# Side-chain choices in a minibinder for an HPt domain-containing protein

The target was an HPt domain-containing protein from Cyanophyceae.

Target sequence: MNQQPDSPVNLEQLNQISEGDIEFEIEVLQVYVEDVSQRIETIRDAVIRNDWSKIMGEAHHLKGSSANVGALQIQTLAGQLEKLDQGQDQERAIELINDMFGKIQAVELFIHEKLATLSVQKKI

Starting binder sequence: GREERLAELRRQLRDPSIYRKGVRLLFRVLRRAGAPEETRKEIIDGLLDPTPDSEAVLLEIFNRVTQ

Backbone model:
């Protein structure tokens, strides 16, 4: 059980969704990674345009979806982004989405390692 | 009957934990049936951000699958 604190997602919360259906769990995480990655780029564009209404809406969405899959680190970063003072925090907003990008890459690696392990087992 | 079963399903889906289970079961059915990737993503999007609209999408997809 020593691996659970190192997971990019809270495994207990994720299991509440998947209930042991590993294939469903992986597909939920894949959709989540794709959604987060797309929204991070949407936010980056919105920061350039100084469109804080868009930044806040995307951050709110990321906060909720991250909570639902147990991506607590991304949830925290999204919450911080949602609380920024509009118009004066562009540099902080970029820092936060770059941190989110790093965290989502960890989730993607977690998925790929599970998939790669299953593929190697089928070949062997 | 079918009408009673659908009414009961709607009542149960108002419970978020039952909603999530319903999404999971429907997703498994759709994957076995070879449903398009976009349809599977819609169901999961509703799971990730549950709203009254996402519940309506779940019911609509359920109707399409059980036709």
């Amino acid at each position: 059980m020593n691996q659970q604190p190192d997971s990019p997602v809270n495994l207990e919360q994720l299991n509440q969704i998947s209930e042991g259906d590993i294939e469903f769990e992986i597909e939920v995480l894949q959709v989540y990674v794709e959604d987060v990655s797309q929204r991070i780029e949407t936010i980056r564009d919105a920061v350039i345009r100084n469109d804080w209404s868009k930044i806040m809406g995307e951050a709110h969405h990321l906060k909720g979806s991250s909570a639902n899959v147990g991506a607590l680190q991304i949830q925290t970063l999204a919450g911080q982004l949602e609380k920024l003072d509009q118009g004066q925090d562009q540099e902080r907003a970029i820092e936060l989405i770059n941190d989110m990008f790093g965290k989502i890459q960890a989730v993607e690696l977690f998925i790929h390692e599970k998939l790669a392990t299953l593929s190697v087992q089928k070949k062997i | 009957g079918r009408e009673e079963r659908l009414a009961e399903l709607r009542r149960q889906l108002r419970d978020p934990s039952i909603y999530r289970k319903g999404v999971r079961l429907l997703f498994r059915v759709l994957r076995r049936a070879g449903a398009p990737e976009e349809t599977r993503k819609e169901i999961i999007d509703g799971l990730l951000d549950p709203t009254p609209d996402s519940e309506a999408v779940l019911l609509e997809i359920f109707n399409r699958v059980t036709q």

All structures and binding effects here were predicted rather than measured, and they may be mistaken.

## The end of helix 3

The first mutation was L to S at position 48, and predicted binding was essentially unchanged. Binder L48 had rested against target Y32 and V69, with a backbone hydrogen bond to N68, whereas serine only grazed N68. The binder shifted, bringing its F27 against target V28 and V31, which may have compensated. The starting design remained the incumbent, the best so far.

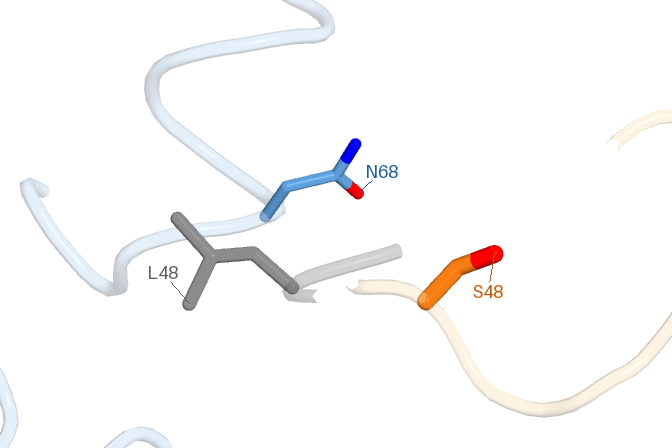
L to S at position 48 near target N68, with the old binder laid onto the new pose, the old side chain gray, the new one orange and target residues blue. Each close-up shows one of several predicted models, with close polar atoms joined by dashes; the description keeps to bonds found in a majority of the models.

Swapping L to W at position 48 gave a mutant expected to bind much like the incumbent. Tryptophan lay against target I17, F24 and V28, apparently trading one hydrophobic patch for another. L48 was retained.

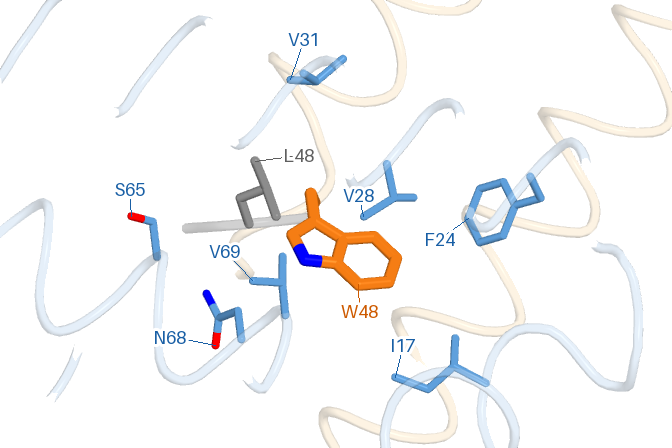
L to W at position 48, with target I17, F24, V28, N68 and V69.

## Helix 2 and the loop after helix 3

With F to E at position 27 in place, the binder roughly matched the incumbent in predicted binding. Binder F27, in helix 2, had packed against target F24 and E27. The mutant could not be positioned reliably, so contacts could not explain the result. F27 stayed.

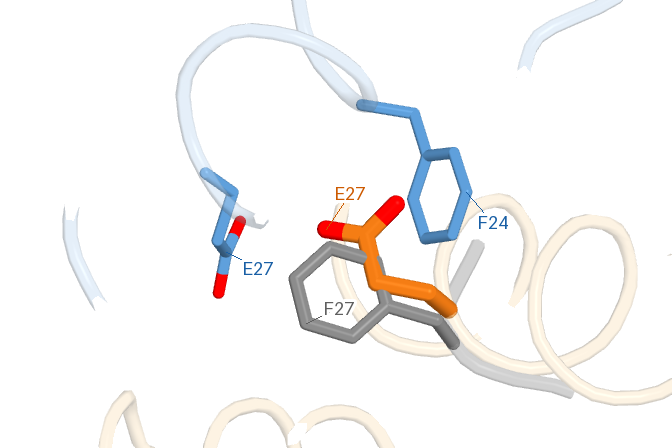
F to E at position 27, with target F24 and E27.

With D to F at position 49 installed, the mutant was predicted to be a far superior binder. Aspartate in this loop had touched and hydrogen-bonded to target H61, while phenylalanine spread across target D35, H61 and S65. Broader packing and the removal of a negative charge near D35 plausibly both helped, although salt bridges elsewhere also rearranged. This mutant became the incumbent.

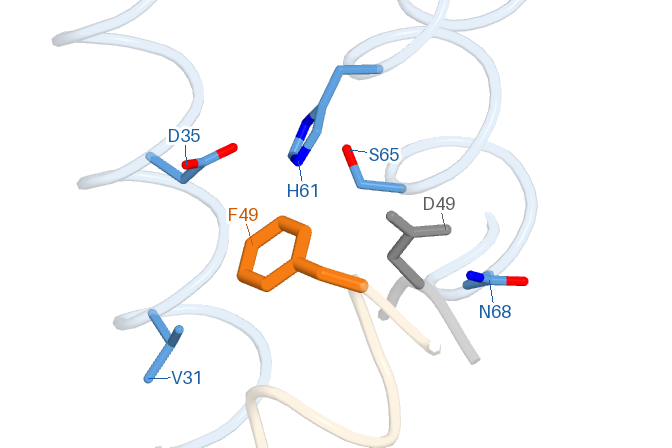
D to F at position 49, with target D35, H61 and S65.

The mutation F to W at position 27, placed in the incumbent, shifted computed binding unfavorably. Tryptophan added packing against target E23 and a hydrogen bond to target E27. However, binder R31 lost its salt bridge to target D21, binder F49 left target D35, and the acidic binder D45 approached that same aspartate. These costs may have outweighed the local gain, and F27 was kept.

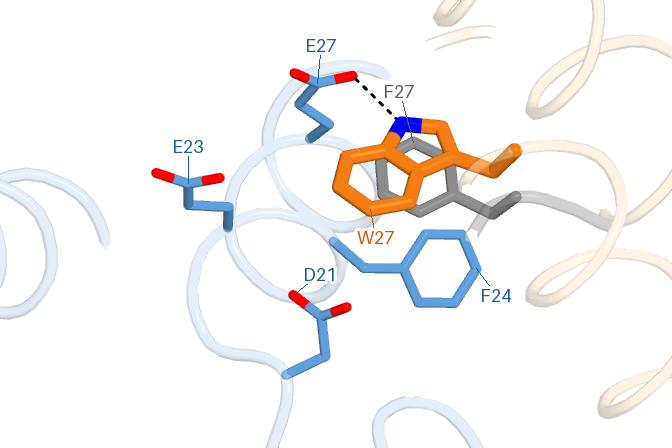
F to W at position 27, with target D21, E23, F24 and E27.

When R to H at position 24 was introduced, predicted affinity climbed steeply. The arginine, in helix 2, had packed against target S18, E19 and F24, forming a salt bridge with E19 and a hydrogen bond to the I17 backbone. Histidine settled against target S18, D21 and F24 and hydrogen-bonded to D21. A compact polar ring seemed to suit this acidic loop better than a long charged chain. H24 joined F49 in the incumbent.

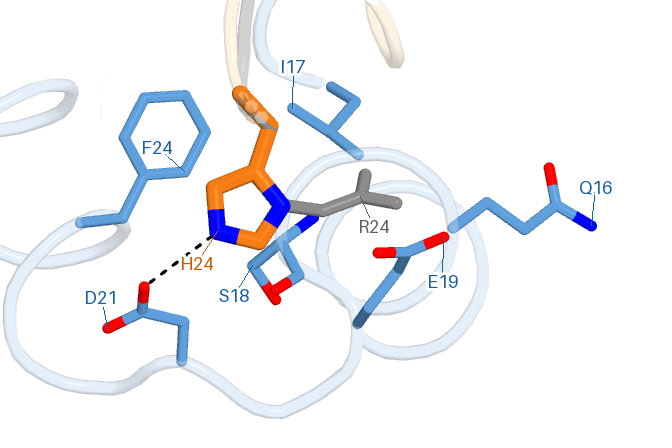
R to H at position 24, with target I17, S18, E19, D21 and F24.

## The hydrophobic center

The binder next received L to Y at position 48, and the modelled outcome was a large decline in binding. Leucine had contacted target V28, V31, Y32 and V69. Tyrosine lay against target L14, F24 and V28 instead, without the backbone hydrogen bond to N68, and binder F49 lost contact with target D35. Serine and tryptophan had been tolerated before F49 was present, so the penalty may have come partly from disturbing that neighbor. L48 stayed.

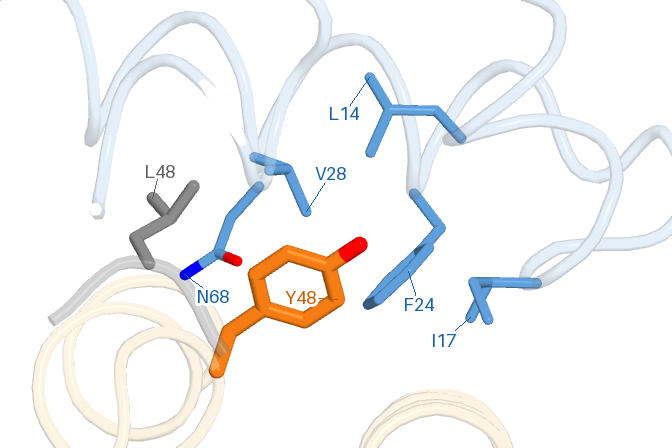
L to Y at position 48, with the old binder laid onto the new pose and target L14, F24, V28 and N68 drawn.

Exchanging F to L at position 27 left a much weaker binder in the predictions. The ring had spanned target E23, F24 and E27, but leucine reached only F24. Lost coverage was a possible cause, though glutamate's neutral result in the starting design argued against a strict need for a ring. The incumbent stood.

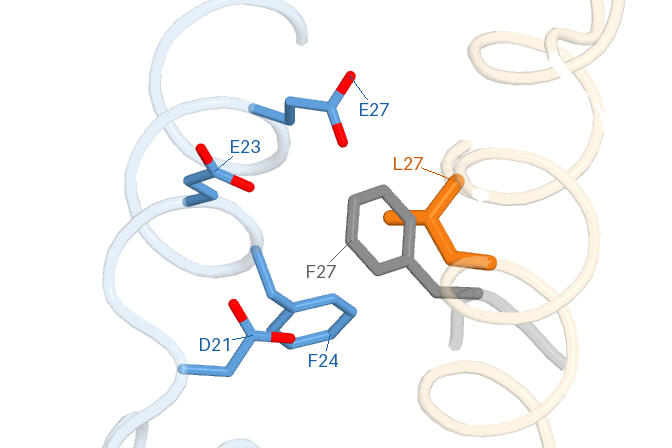
F to L at position 27, with target D21, E23, F24 and E27.

## Helix 1 and the binder's periphery

Carrying R to T at position 5, the binder was computed to perform about as well as the incumbent. Neither residue in this helix 1 position made lasting contact with the target, which probably explained the indifference. R5 was retained.

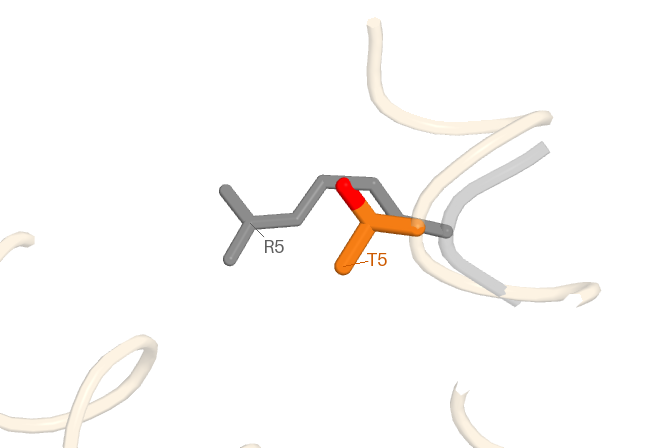
R to T at position 5, with no target residue near enough to draw.

## Opposite target D21 and E27

Once H to W at position 24 was installed, the mutant proved an inferior binder in the model. Tryptophan preserved the hydrogen bond to target D21 and extended the packing to target I17 and E19. The contacts did not explain the decline, although the larger ring may have fitted less comfortably. H24 stayed.

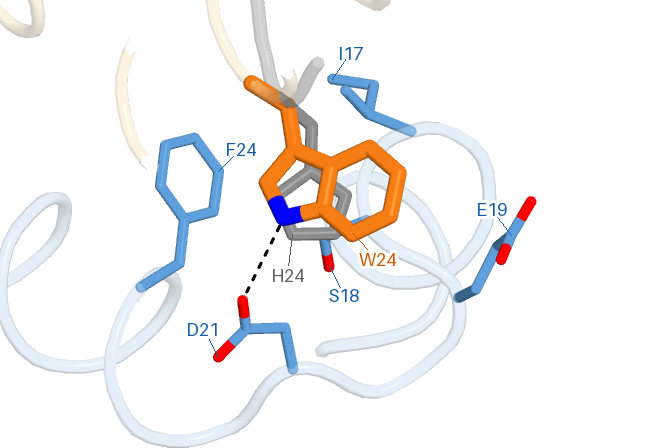
H to W at position 24, with target I17, S18, E19, D21 and F24.

Placing R to Y at position 40 in the incumbent moved predicted binding sharply for the worse. Binder R40, in helix 3, had lain against target E27 and formed a salt bridge with it. No dependable pose emerged for the mutant, so loss of that charge pair was only a likely explanation. R40 was kept.

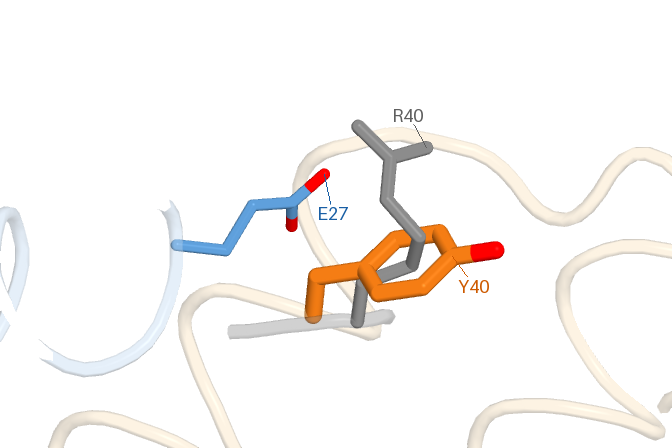
R to Y at position 40 near target E27, with the mutant laid onto the earlier design's pose.

Where H to Q at position 24 was made, expected affinity fell a long way. Glutamine still touched target S18 and F24, but it hydrogen-bonded to the S18 backbone and gave up D21. Together with the arginine and tryptophan results, this suggested that the site preferred a small ring able to bond to D21. The incumbent was unchanged.

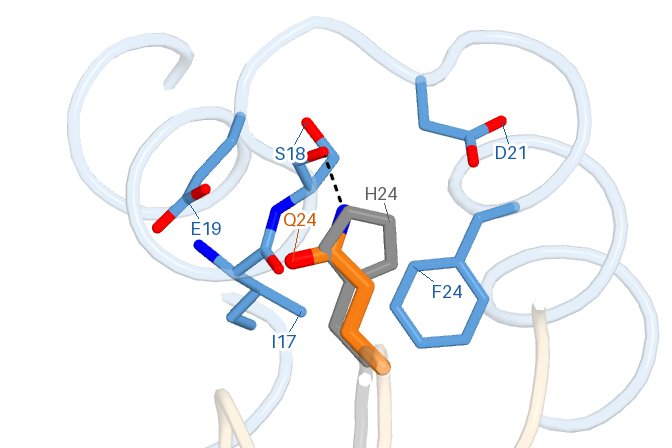
H to Q at position 24, with target S18, D21 and F24.

Another mutant carried R to S at position 40, and the predicted result was a decline in binding. The short serine made no stable target contact. Binder R31 switched its salt bridge from target D21 to E27, while the acidic binder E37 came close to that same glutamate. Both replacements thus pointed to the value of a positive charge at position 40, and arginine stayed.

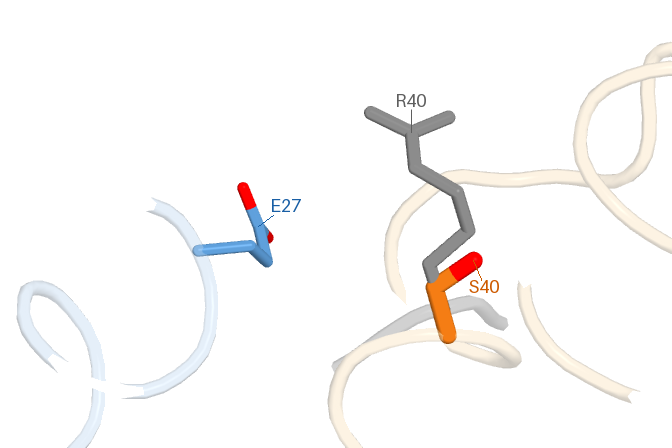
R to S at position 40, with target E27.

## The loop opposite target D35

Swapping F to H at position 49 produced a binder predicted to behave much like the incumbent. Histidine gave up packing against target H61 and S65 but stayed against D35 and hydrogen-bonded to it. The polar bond may have offset the lost packing, making either ring preferable to aspartate. F49 was retained.

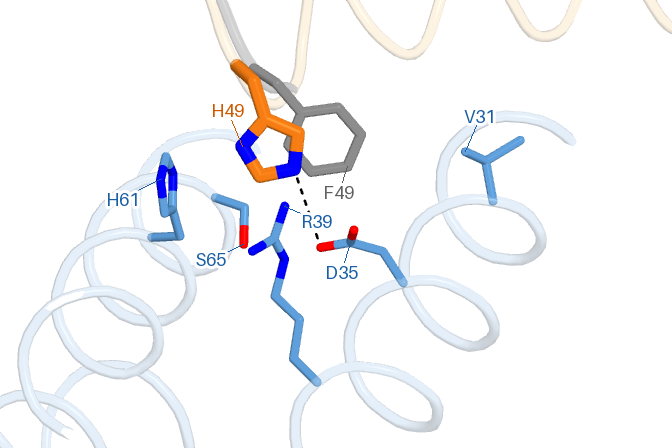
F to H at position 49, with target D35, H61 and S65.

## The early turns of helix 2

With R to H at position 20 in place, the binder outperformed the incumbent in predicted binding. Both side chains leaned on target I17, so the benefit was probably indirect. Binder K21 and H24 gained contact with target E19, H24 left target S18, and binder V23 met target F24. H20 was carried forward.

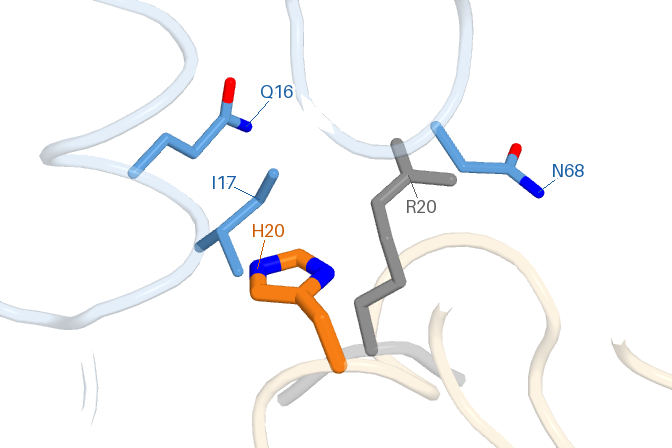
R to H at position 20, with target Q16, I17 and N68.

With V to F at position 23 installed, the mutant was computed to be a poorer binder. Valine had packed against target F24, whereas phenylalanine only brushed it, and binder L48 lost contact with target V28. The bulkier side chain may have unsettled the close fit. V23 stayed.

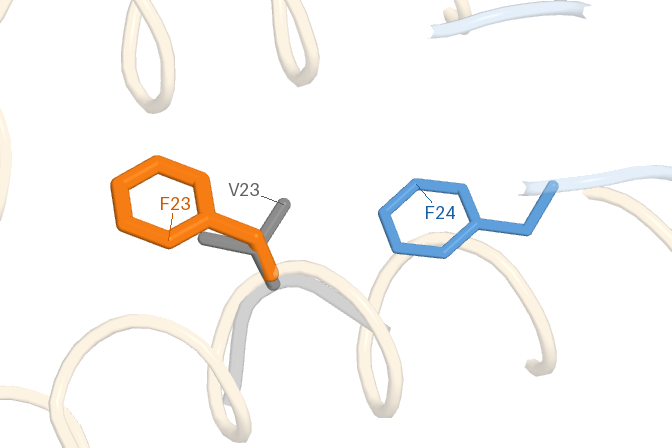
V to F at position 23, with target F24.

## The whole interface

The best design combined R to H at position 20, R to H at position 24 and D to F at position 49. It was predicted to bind far better than the starting design, and its interface was modelled with confidence.

Final binder sequence: GREERLAELRRQLRDPSIYHKGVHLLFRVLRRAGAPEETRKEIIDGLLFPTPDSEAVLLEIFNRVTQ

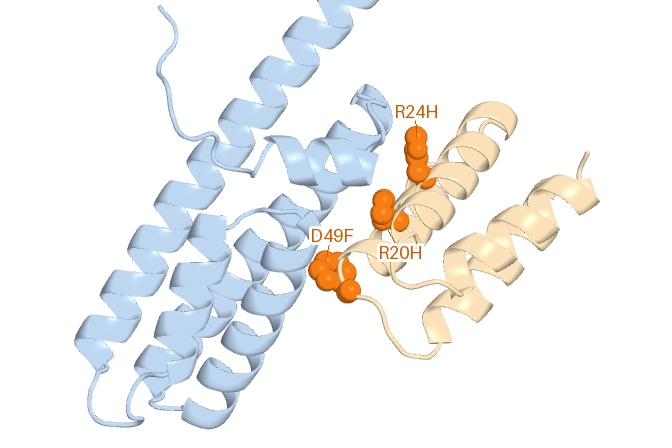
The final complex, with the target pale blue, the binder pale orange and the side chains that differ from the start as orange spheres.

Along binder helix 2, the predictions favored histidine at position 20 against target I17, valine at 23 against target F24, histidine at 24 bonding to target E19 and D21, and phenylalanine at 27 across target E23, F24 and E27. In helix 3, they favored arginine at 40 paired with target E27, and leucine at 48 on the hydrophobic patch around target V28 and V31, which it shared with the unmutated binder I44. Loop position 49 did best with a ring, either phenylalanine or histidine, beside target D35.

The predictions argued against aspartate at binder position 49, loss of the positive charge at 40, arginine or glutamine at 24, leucine at 27 and tyrosine at 48. They also disfavored extra bulk at 23, 24 and 27, even where the larger side chain touched more of the target.